Computational edits to a minibinder against a Mesorhizobium tetratricopeptide repeat protein

The target was a tetratricopeptide repeat protein from an unclassified Mesorhizobium.

Target sequence: MGWALWEKNDCEAALTAMRKMSRIPSGAHRMVAGIHACLGNQREAKEALAVSLKDSPGDSISQQRKQWEKNYTAPGTLERWIGHMRFAGLPE

Starting binder sequence: SNLSSAERKEFRKTIFFLFFLTVREQGLSEEKGEKIYKVLKKYVEDEEFDSDKALKEILEILKDNDEDFLKFVRKLFKEFAELIQ

Predicted starting complex, target first:
């Protein structure tokens, strides 16, 4: 039942799941920012993105578009994600 | 440690869900996403979760992706798997 939701951006379920973790994996702080952005939690999204940028200081909207292009991702999913990153303050 | 079998399975499902979301954020084709989903679903149901075997299956699905992406997925999966163990 829950596996079908993996293709949906169900941000409430993602936040609930995230809070069950004892720690945030180092590569997952950008996901945390995206979850908060989806829910309208801008302060929390900015805070999570700041942590992600410490480990990836060159990250940007343009860099994420390039990464998504290399991996052949559907354009609609990309633009939704980019909207969350822009909301969280990721530089162009 | 005091979790029932059902609770351990549900927690594993939760962790795999978050891992999948994190990989998808890097850009993931729909075809590869469906294949990875099937691998993760199989290993949610397996009481004797073998994280190394699961990772090998995931990396095989992603073998034509560039090496930086494979390194990211390998490290990410190991970190998430530690949360299950």
């Amino acid at each position: 039942m829950g596996w079908a939701l993996w293709e949906k951006n169900d941000c409430e379920a993602a936040l609930t799941a995230m809070r069950k973790m004892s720690r945030i994996p180092s590569g997952a702080h950008r996901m945390v920012a995206g979850i908060h952005a989806c829910l309208g939690n801008q302060r929390e999204a900015k805070e999570a993105l700041a942590v992600s940028l410490k480990d990836s200081p060159g990250d940007s909207i343009s860099q994420q578009r390039k990464q998504w292009e290399k991996n052949y991702t559907a354009p609609g999913t990309l633009e939704r994600w980019i909207g969350h990153m822009r909301f969280a303050g990721l530089p162009e | 440690s005091n979790l029932s079998s059902a609770e351990r399975k549900e927690f594993r499902k939760t962790i795999f869900f978050l891992f999948f979301l994190t990989v998808r954020e890097q850009g993931l084709s729909e075809e590869k996403g469906e294949k990875i989903y099937k691998v993760l679903k199989k290993y949610v149901e397996d009481e004797e979760f073998d994280s190394d075997k699961a990772l090998k299956e995931i990396l095989e699905i992603l073998k034509d992706n560039d090496e930086d992406f494979l390194k990211f997925v390998r490290k990410l999966f190991k970190e998430f798997a530690e949360l299950i163990q």

Every structure and binding outcome described here came from computation rather than experiment.

Once the binder edit Phe20Tyr was made, the predicted interaction with the target was strengthened. The ring, on the binder's first helix, gained a hydroxyl and moved from target Trp6 to Trp3. Binder Phe17 also reached target Trp3, and binder Leu18 reached target Ala14. The helix may have settled into a better fit, although some contacts were lost elsewhere. This variant became the working design.

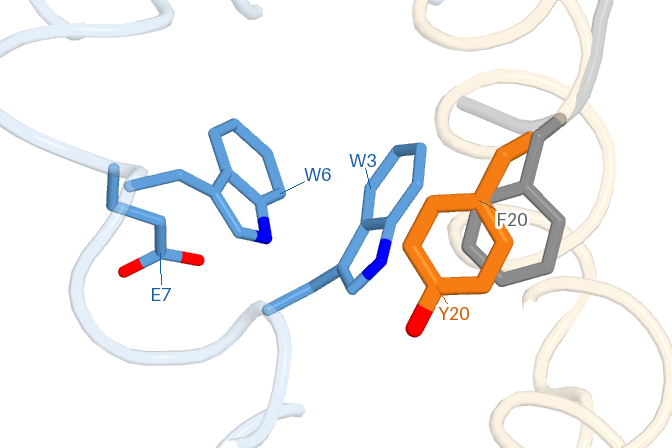
Phe20Tyr is shown with the old side chain in gray, the new one in orange, and target Trp3, Trp6 and Glu7 in blue. Here and below, any dashes link polar atoms that lie close in one sampled model; the discussion ignores those that don't recur across predictions.

Glu48Val with Asn65Gln improved predicted affinity. Neither new loop residue held a steady target contact, and binder Asn65 had only grazed target Asn71. The contacts did not explain the gain, and both edits were carried forward.

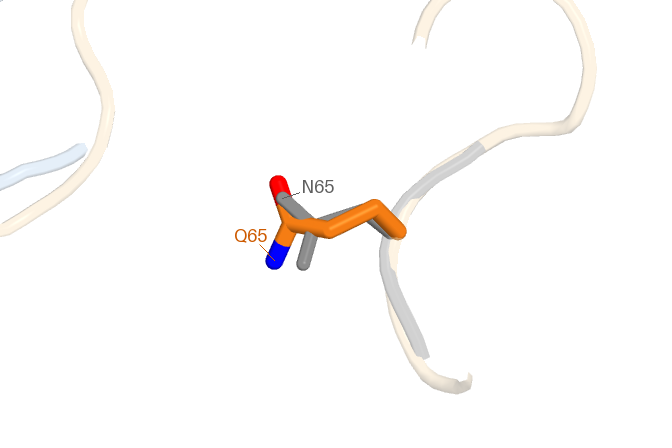
Asn65Gln is shown with the old binder laid onto the new pose and no target residue near enough to draw.

The Phe17Tyr and Gln26Tyr variant looked like a step backward in the predictions. On the first helix, residue 17 exchanged target Trp3 for Ala17, while residue 26 gave up a backbone hydrogen bond to target Gln67 and lay against Arg30. Binder Glu25 lost its salt bridge to that arginine, a possible source of the penalty.

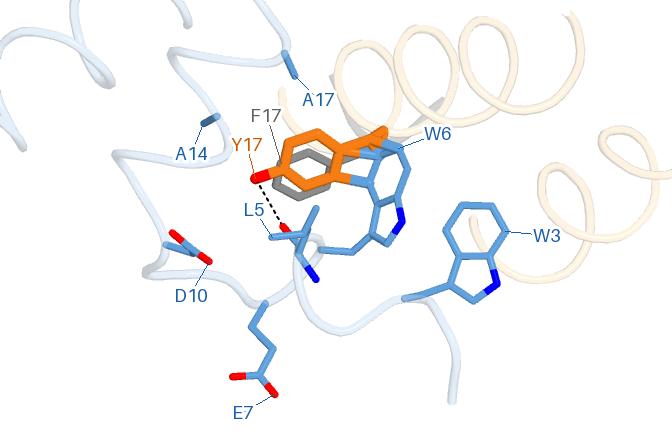
Phe17Tyr is shown with target Trp3, Trp6, Ala14 and Ala17.

With Leu21Phe in place, the modelled interaction was severely undermined. Binder Leu21, on the first helix, had rested on target Met31, and the larger ring also reached Asp10, Cys11, Ala14 and Ile35. Hydrogen bonds to target Asn71 and Met1 disappeared, suggesting that the added bulk shifted the binder.

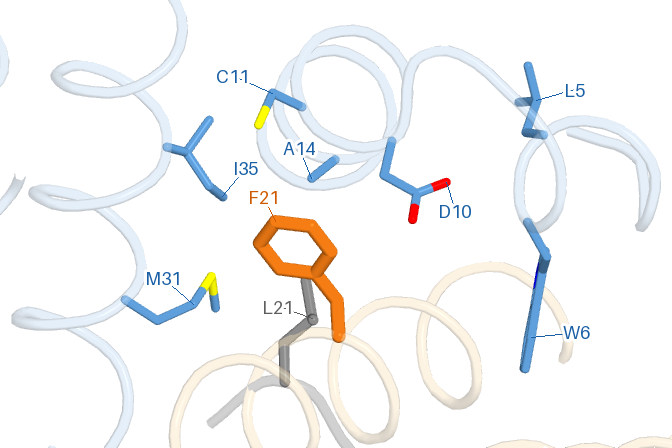
Leu21Phe is shown among target Asp10, Cys11, Ala14, Met31 and Ile35.

Gln26Tyr alone weakened predicted affinity. The tyrosine again traded the backbone hydrogen bond to target Gln67 for contact with Arg30, apparently a poor exchange in this setting. This edit could therefore account for the earlier decline when it was paired with Phe17Tyr.

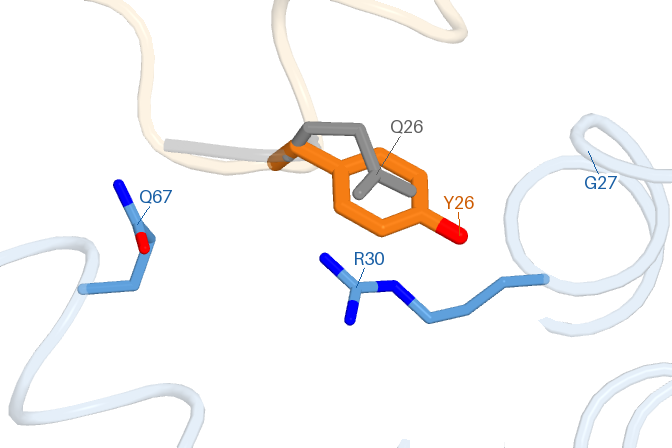
Gln26Tyr is shown with target Gly27, Arg30 and Gln67.

The Tyr20Leu and Gly27His variant was computed to be a step backward. The leucine lost the tyrosine's contact with target Met1. The histidine, in the loop after the first helix, met target Gln67 and Trp68, and its backbone hydrogen bond went to Thr73 instead of Asn71. Either the lost contact or the loss of glycine's flexibility could have been responsible.

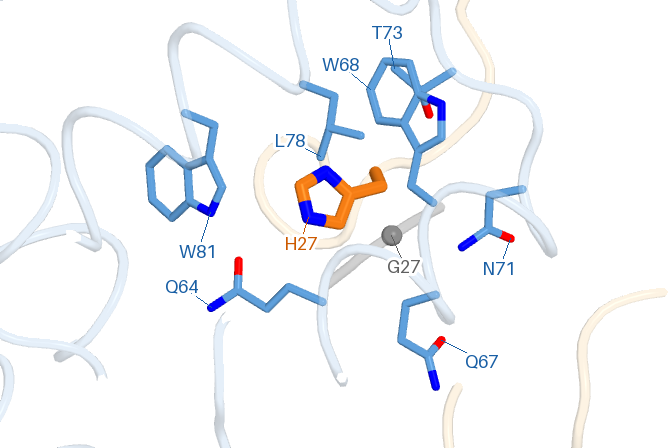
Gly27His is shown with target Gln67, Trp68, Asn71 and Thr73.

Once Glu30His and Phe72Asn were made, the predicted interaction was undermined. The histidine, on the second helix, only brushed target Gly2. On the fourth helix, the small polar asparagine lost the ring's contact with target Gly27, and binder Phe80 left target Met21. Looser packing along that helix was a plausible cause.

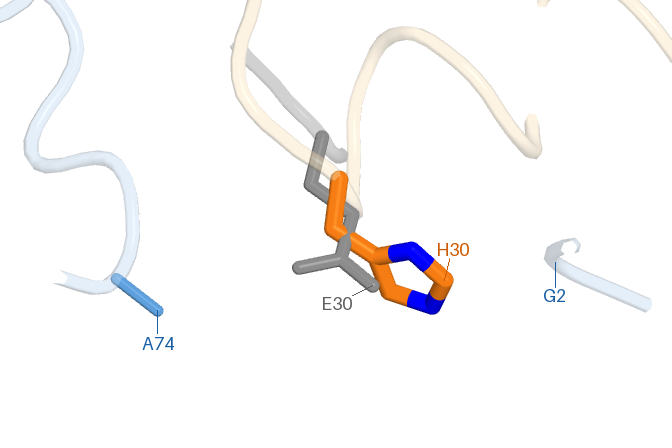
Glu30His is shown with target Gly2 and Ala74.

Leu18Lys with Leu83Asn sharply weakened predicted affinity, and no reliable binding arrangement emerged. Binder Leu18 had sat among target Ala17, Met18, Met21 and Met31, and binder Leu83 had covered target Met21, Arg23 and Pro25. A charge and an amide would probably be costly to bury on this largely nonpolar surface, though the trial did not separate them.

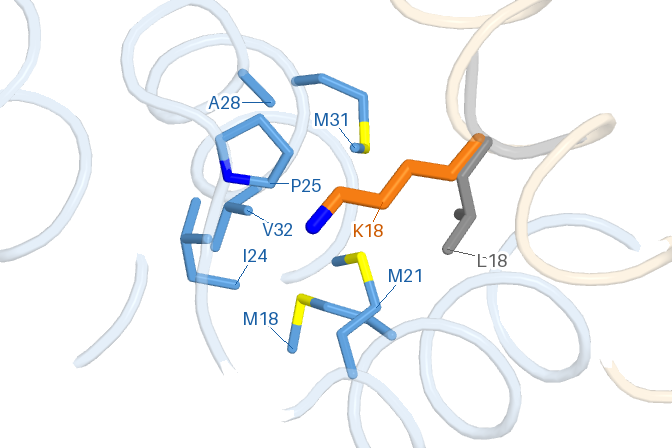
Leu18Lys is shown laid onto the earlier design's pose, near target Met18, Met21 and Met31.

The Phe80Gln variant looked like a large step backward in the predictions. Binder Phe80, on the fourth helix, had covered target Met21, Pro25 and Ala28, and with glutamine there the binder could not be placed with confidence. This single edit suggested that the patch needed a hydrophobic partner.

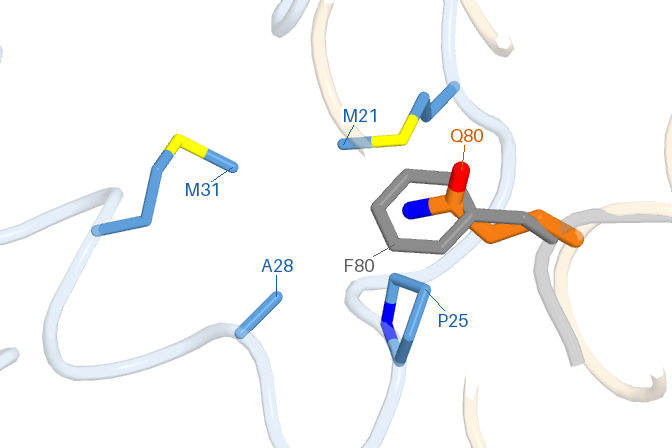
Phe80Gln is shown laid onto the earlier design's pose, near target Met21, Pro25, Ala28 and Met31.

After Phe72Ser and Leu76Met were introduced, the modelled interaction was greatly weakened. Both fourth-helix positions had lain against target Gly27, and only the methionine stayed there. As in the trial containing Phe72Asn, binder Phe80 lost target Met21. This hinted that Phe72 supported the helix's packing, although it was never changed alone.

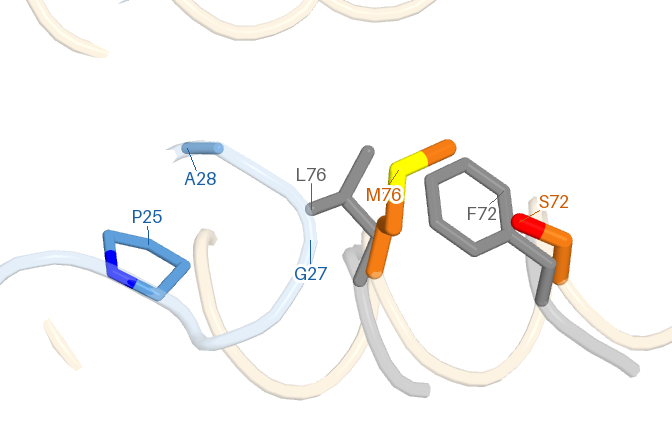
Leu76Met and Phe72Ser are shown with target Pro25, Gly27 and Ala28.

Glu25Arg with Leu28Asn greatly reduced predicted affinity and left the binder's placement uncertain. Binder Glu25, late in the first helix, had contacted target Met31 and Trp81 and formed a salt bridge with Arg30, whereas the loop leucine had only skimmed target Asn71. An arginine facing Arg30 would be expected to bring repulsion and crowding, but the loop edit may also have contributed.

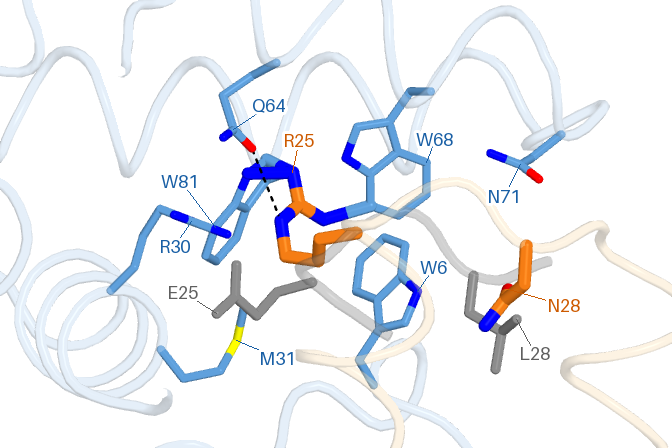
Glu25Arg and Leu28Asn are shown with target Arg30, Met31, Asn71 and Trp81.

The Phe11Asp and Gln26Glu variant was predicted to be a large step backward. The aspartate, on the first helix, lost the ring's contact with target Lys20. Binder Glu26 formed a salt bridge with target Arg30, but binder Glu25 lost its packing and backbone hydrogen bond there. The new charge pair evidently did not make up for these changes.

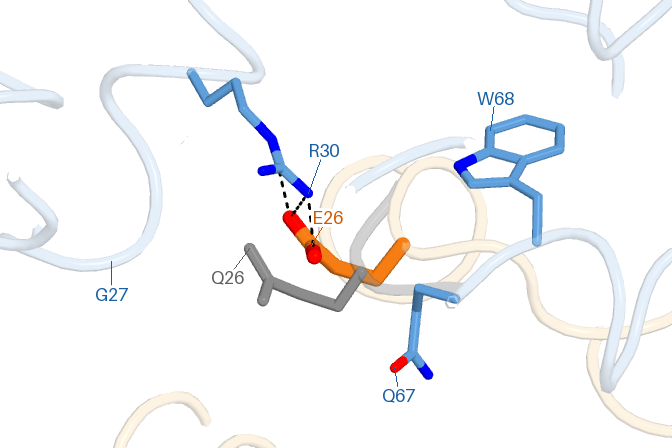
Gln26Glu is shown with target Gly27, Arg30, Gln67 and Trp68.

Once Glu25Ala and Gln26Tyr were made, the predicted interaction was strengthened. The alanine gave up the salt bridge but kept contact with target Arg30, Met31 and Trp81 and added a backbone hydrogen bond to Trp68. The tyrosine lay against both target Arg30 and Gln67. Because Gln26Tyr alone had been unfavorable, adding the alanine reversed the outcome, perhaps by relieving crowding around the arginine. Both edits entered the working design.

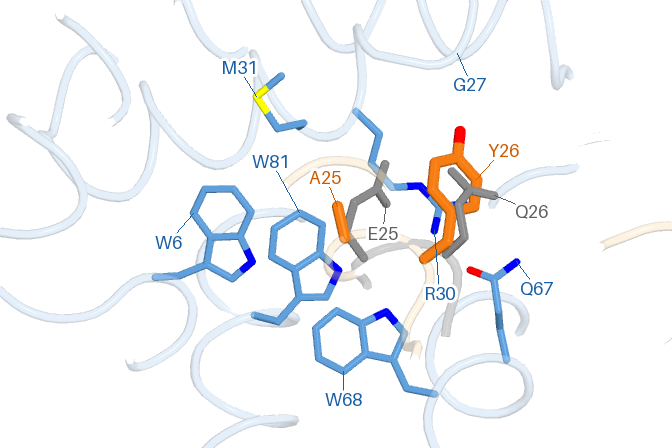
Glu25Ala and Gln26Tyr are shown with target Arg30, Met31, Gln67, Trp68 and Trp81.

Glu34Asp with Gln65Glu left predicted affinity about as it was. Binder Glu34, on the second helix, had only grazed target Met1 and Gly2, as binder Gln65 had grazed target Asn71. Neither replacement held a lasting contact, consistent with peripheral positions, and the edits were not kept.

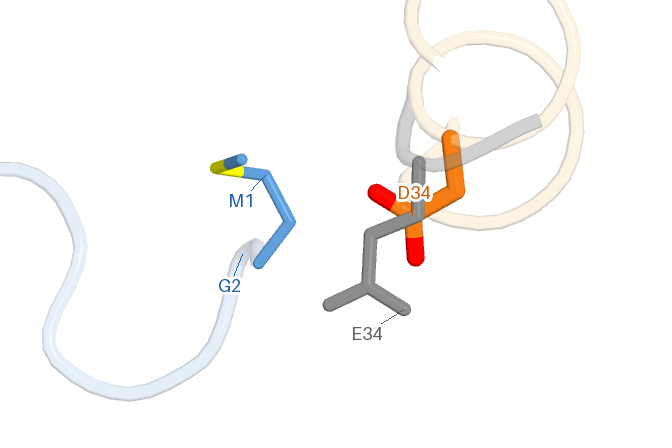
Glu34Asp is shown with target Met1 and Gly2.

The Glu34Leu and Asp66Glu variant looked like a wash in the predictions. The leucine scarcely reached target Met1, and the longer acid at loop position 66 retained the salt bridge with target Lys70. The working design stayed unchanged.

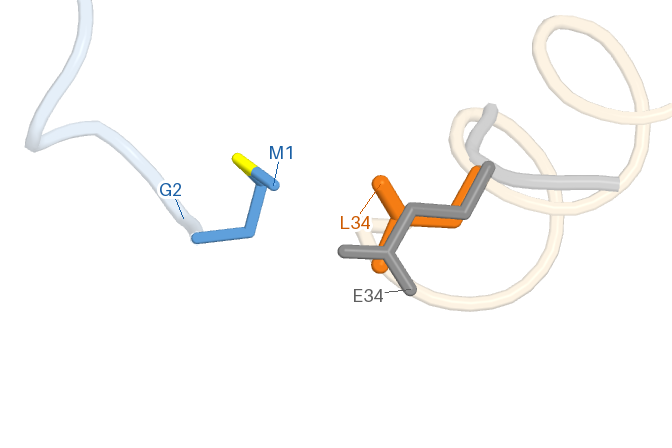
Glu34Leu is shown with target Met1 and Gly2.

With Tyr26Trp and Glu79Asp in place, the modelled interaction was roughly preserved. The tryptophan stayed on target Arg30, left Gln67 and hydrogen-bonded to the backbone of target Gly27. The shorter acid on the fourth helix kept target Pro25 but lost its hydrogen bonds to Ser26. Gains and losses may have cancelled, and neither edit was retained.

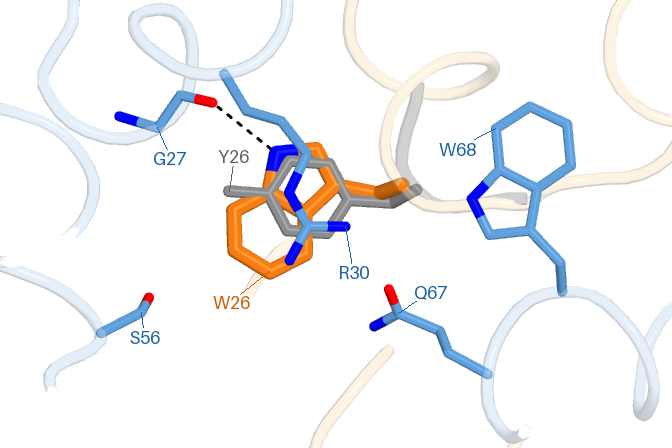
Tyr26Trp is shown with target Gly27, Arg30, Gln67 and Trp68.

Tyr26Glu with Gly27Lys sharply weakened predicted affinity. The glutamate replaced ring packing on target Arg30 and Gln67 with a salt bridge to Arg30. The lysine kept the backbone hydrogen bond to target Asn71, but binder Ala25 lost its bond to target Trp68. Glutamate at 26 and replacement of the glycine had each appeared in an earlier unfavorable pair, so either could have contributed.

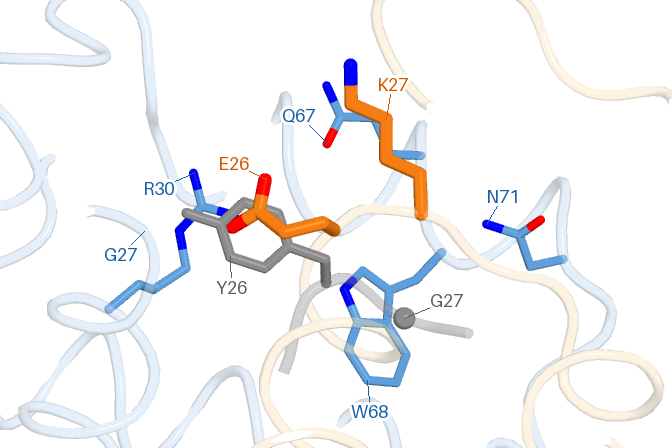
Tyr26Glu and Gly27Lys are shown with target Arg30, Gln67, Trp68 and Asn71.

The Tyr20Ile and Tyr26Phe variant was computed to be about level with the working design. The isoleucine still met target Trp3, and the phenylalanine still met target Arg30 and Gln67, suggesting that neither hydroxyl was essential in this background. The edits were not carried forward.

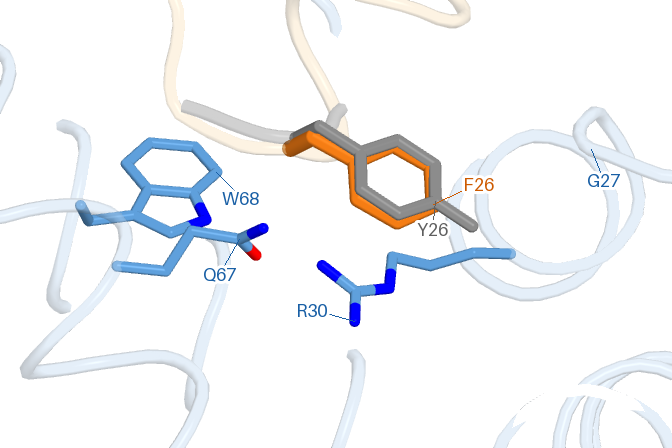
Tyr26Phe is shown with target Gly27, Arg30, Gln67 and Trp68.

The best design overall carried Phe20Tyr, Glu25Ala, Gln26Tyr, Glu48Val and Asn65Gln. It was predicted to bind far better than the starting binder, with a confidently modelled interface.

Final binder sequence: SNLSSAERKEFRKTIFFLFYLTVRAYGLSEEKGEKIYKVLKKYVEDEVFDSDKALKEILEILKDQDEDFLKFVRKLFKEFAELIQ

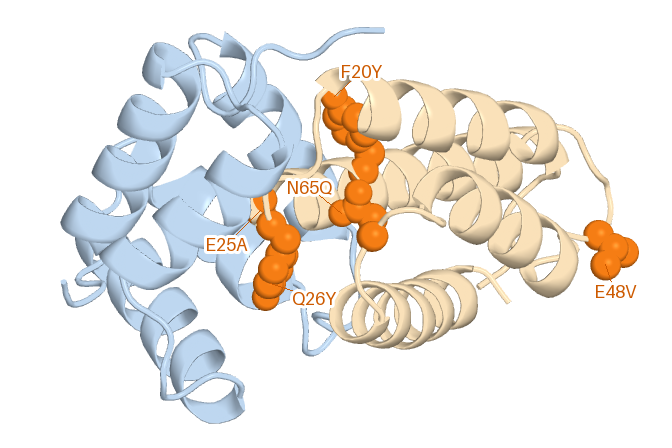
The final complex is shown with the target in pale blue, the binder in pale orange, and side chains that differ from the start as orange spheres.

The predictions favored a hydrophobic face built from the binder's first and fourth helices. Binder Phe17, Leu18, Phe80 and Leu83 covered the target surface around Ala17, Met21, Pro25 and Met31, with binder Phe11 on target Lys20 and binder Phe72 and Leu76 over target Gly27. Around this face, binder Asp66, Glu79 and Glu82 supplied acids for target Lys70, Ser26 and Arg23, respectively. Near target Arg30, the favored combination was a small residue at binder position 25 with an aromatic ring at 26, followed by the original glycine. Tyrosine was preferred to phenylalanine at binder position 20, where isoleucine also appeared tolerable.

The predictions disfavored phenylalanine at binder position 21, glutamine at 80, and tyrosine at 26 while Glu25 remained. On the less certain evidence of paired edits, they also argued against polar or charged residues at 11, 18, 72 and 83, arginine at 25, glutamate at 26, and larger side chains at 27.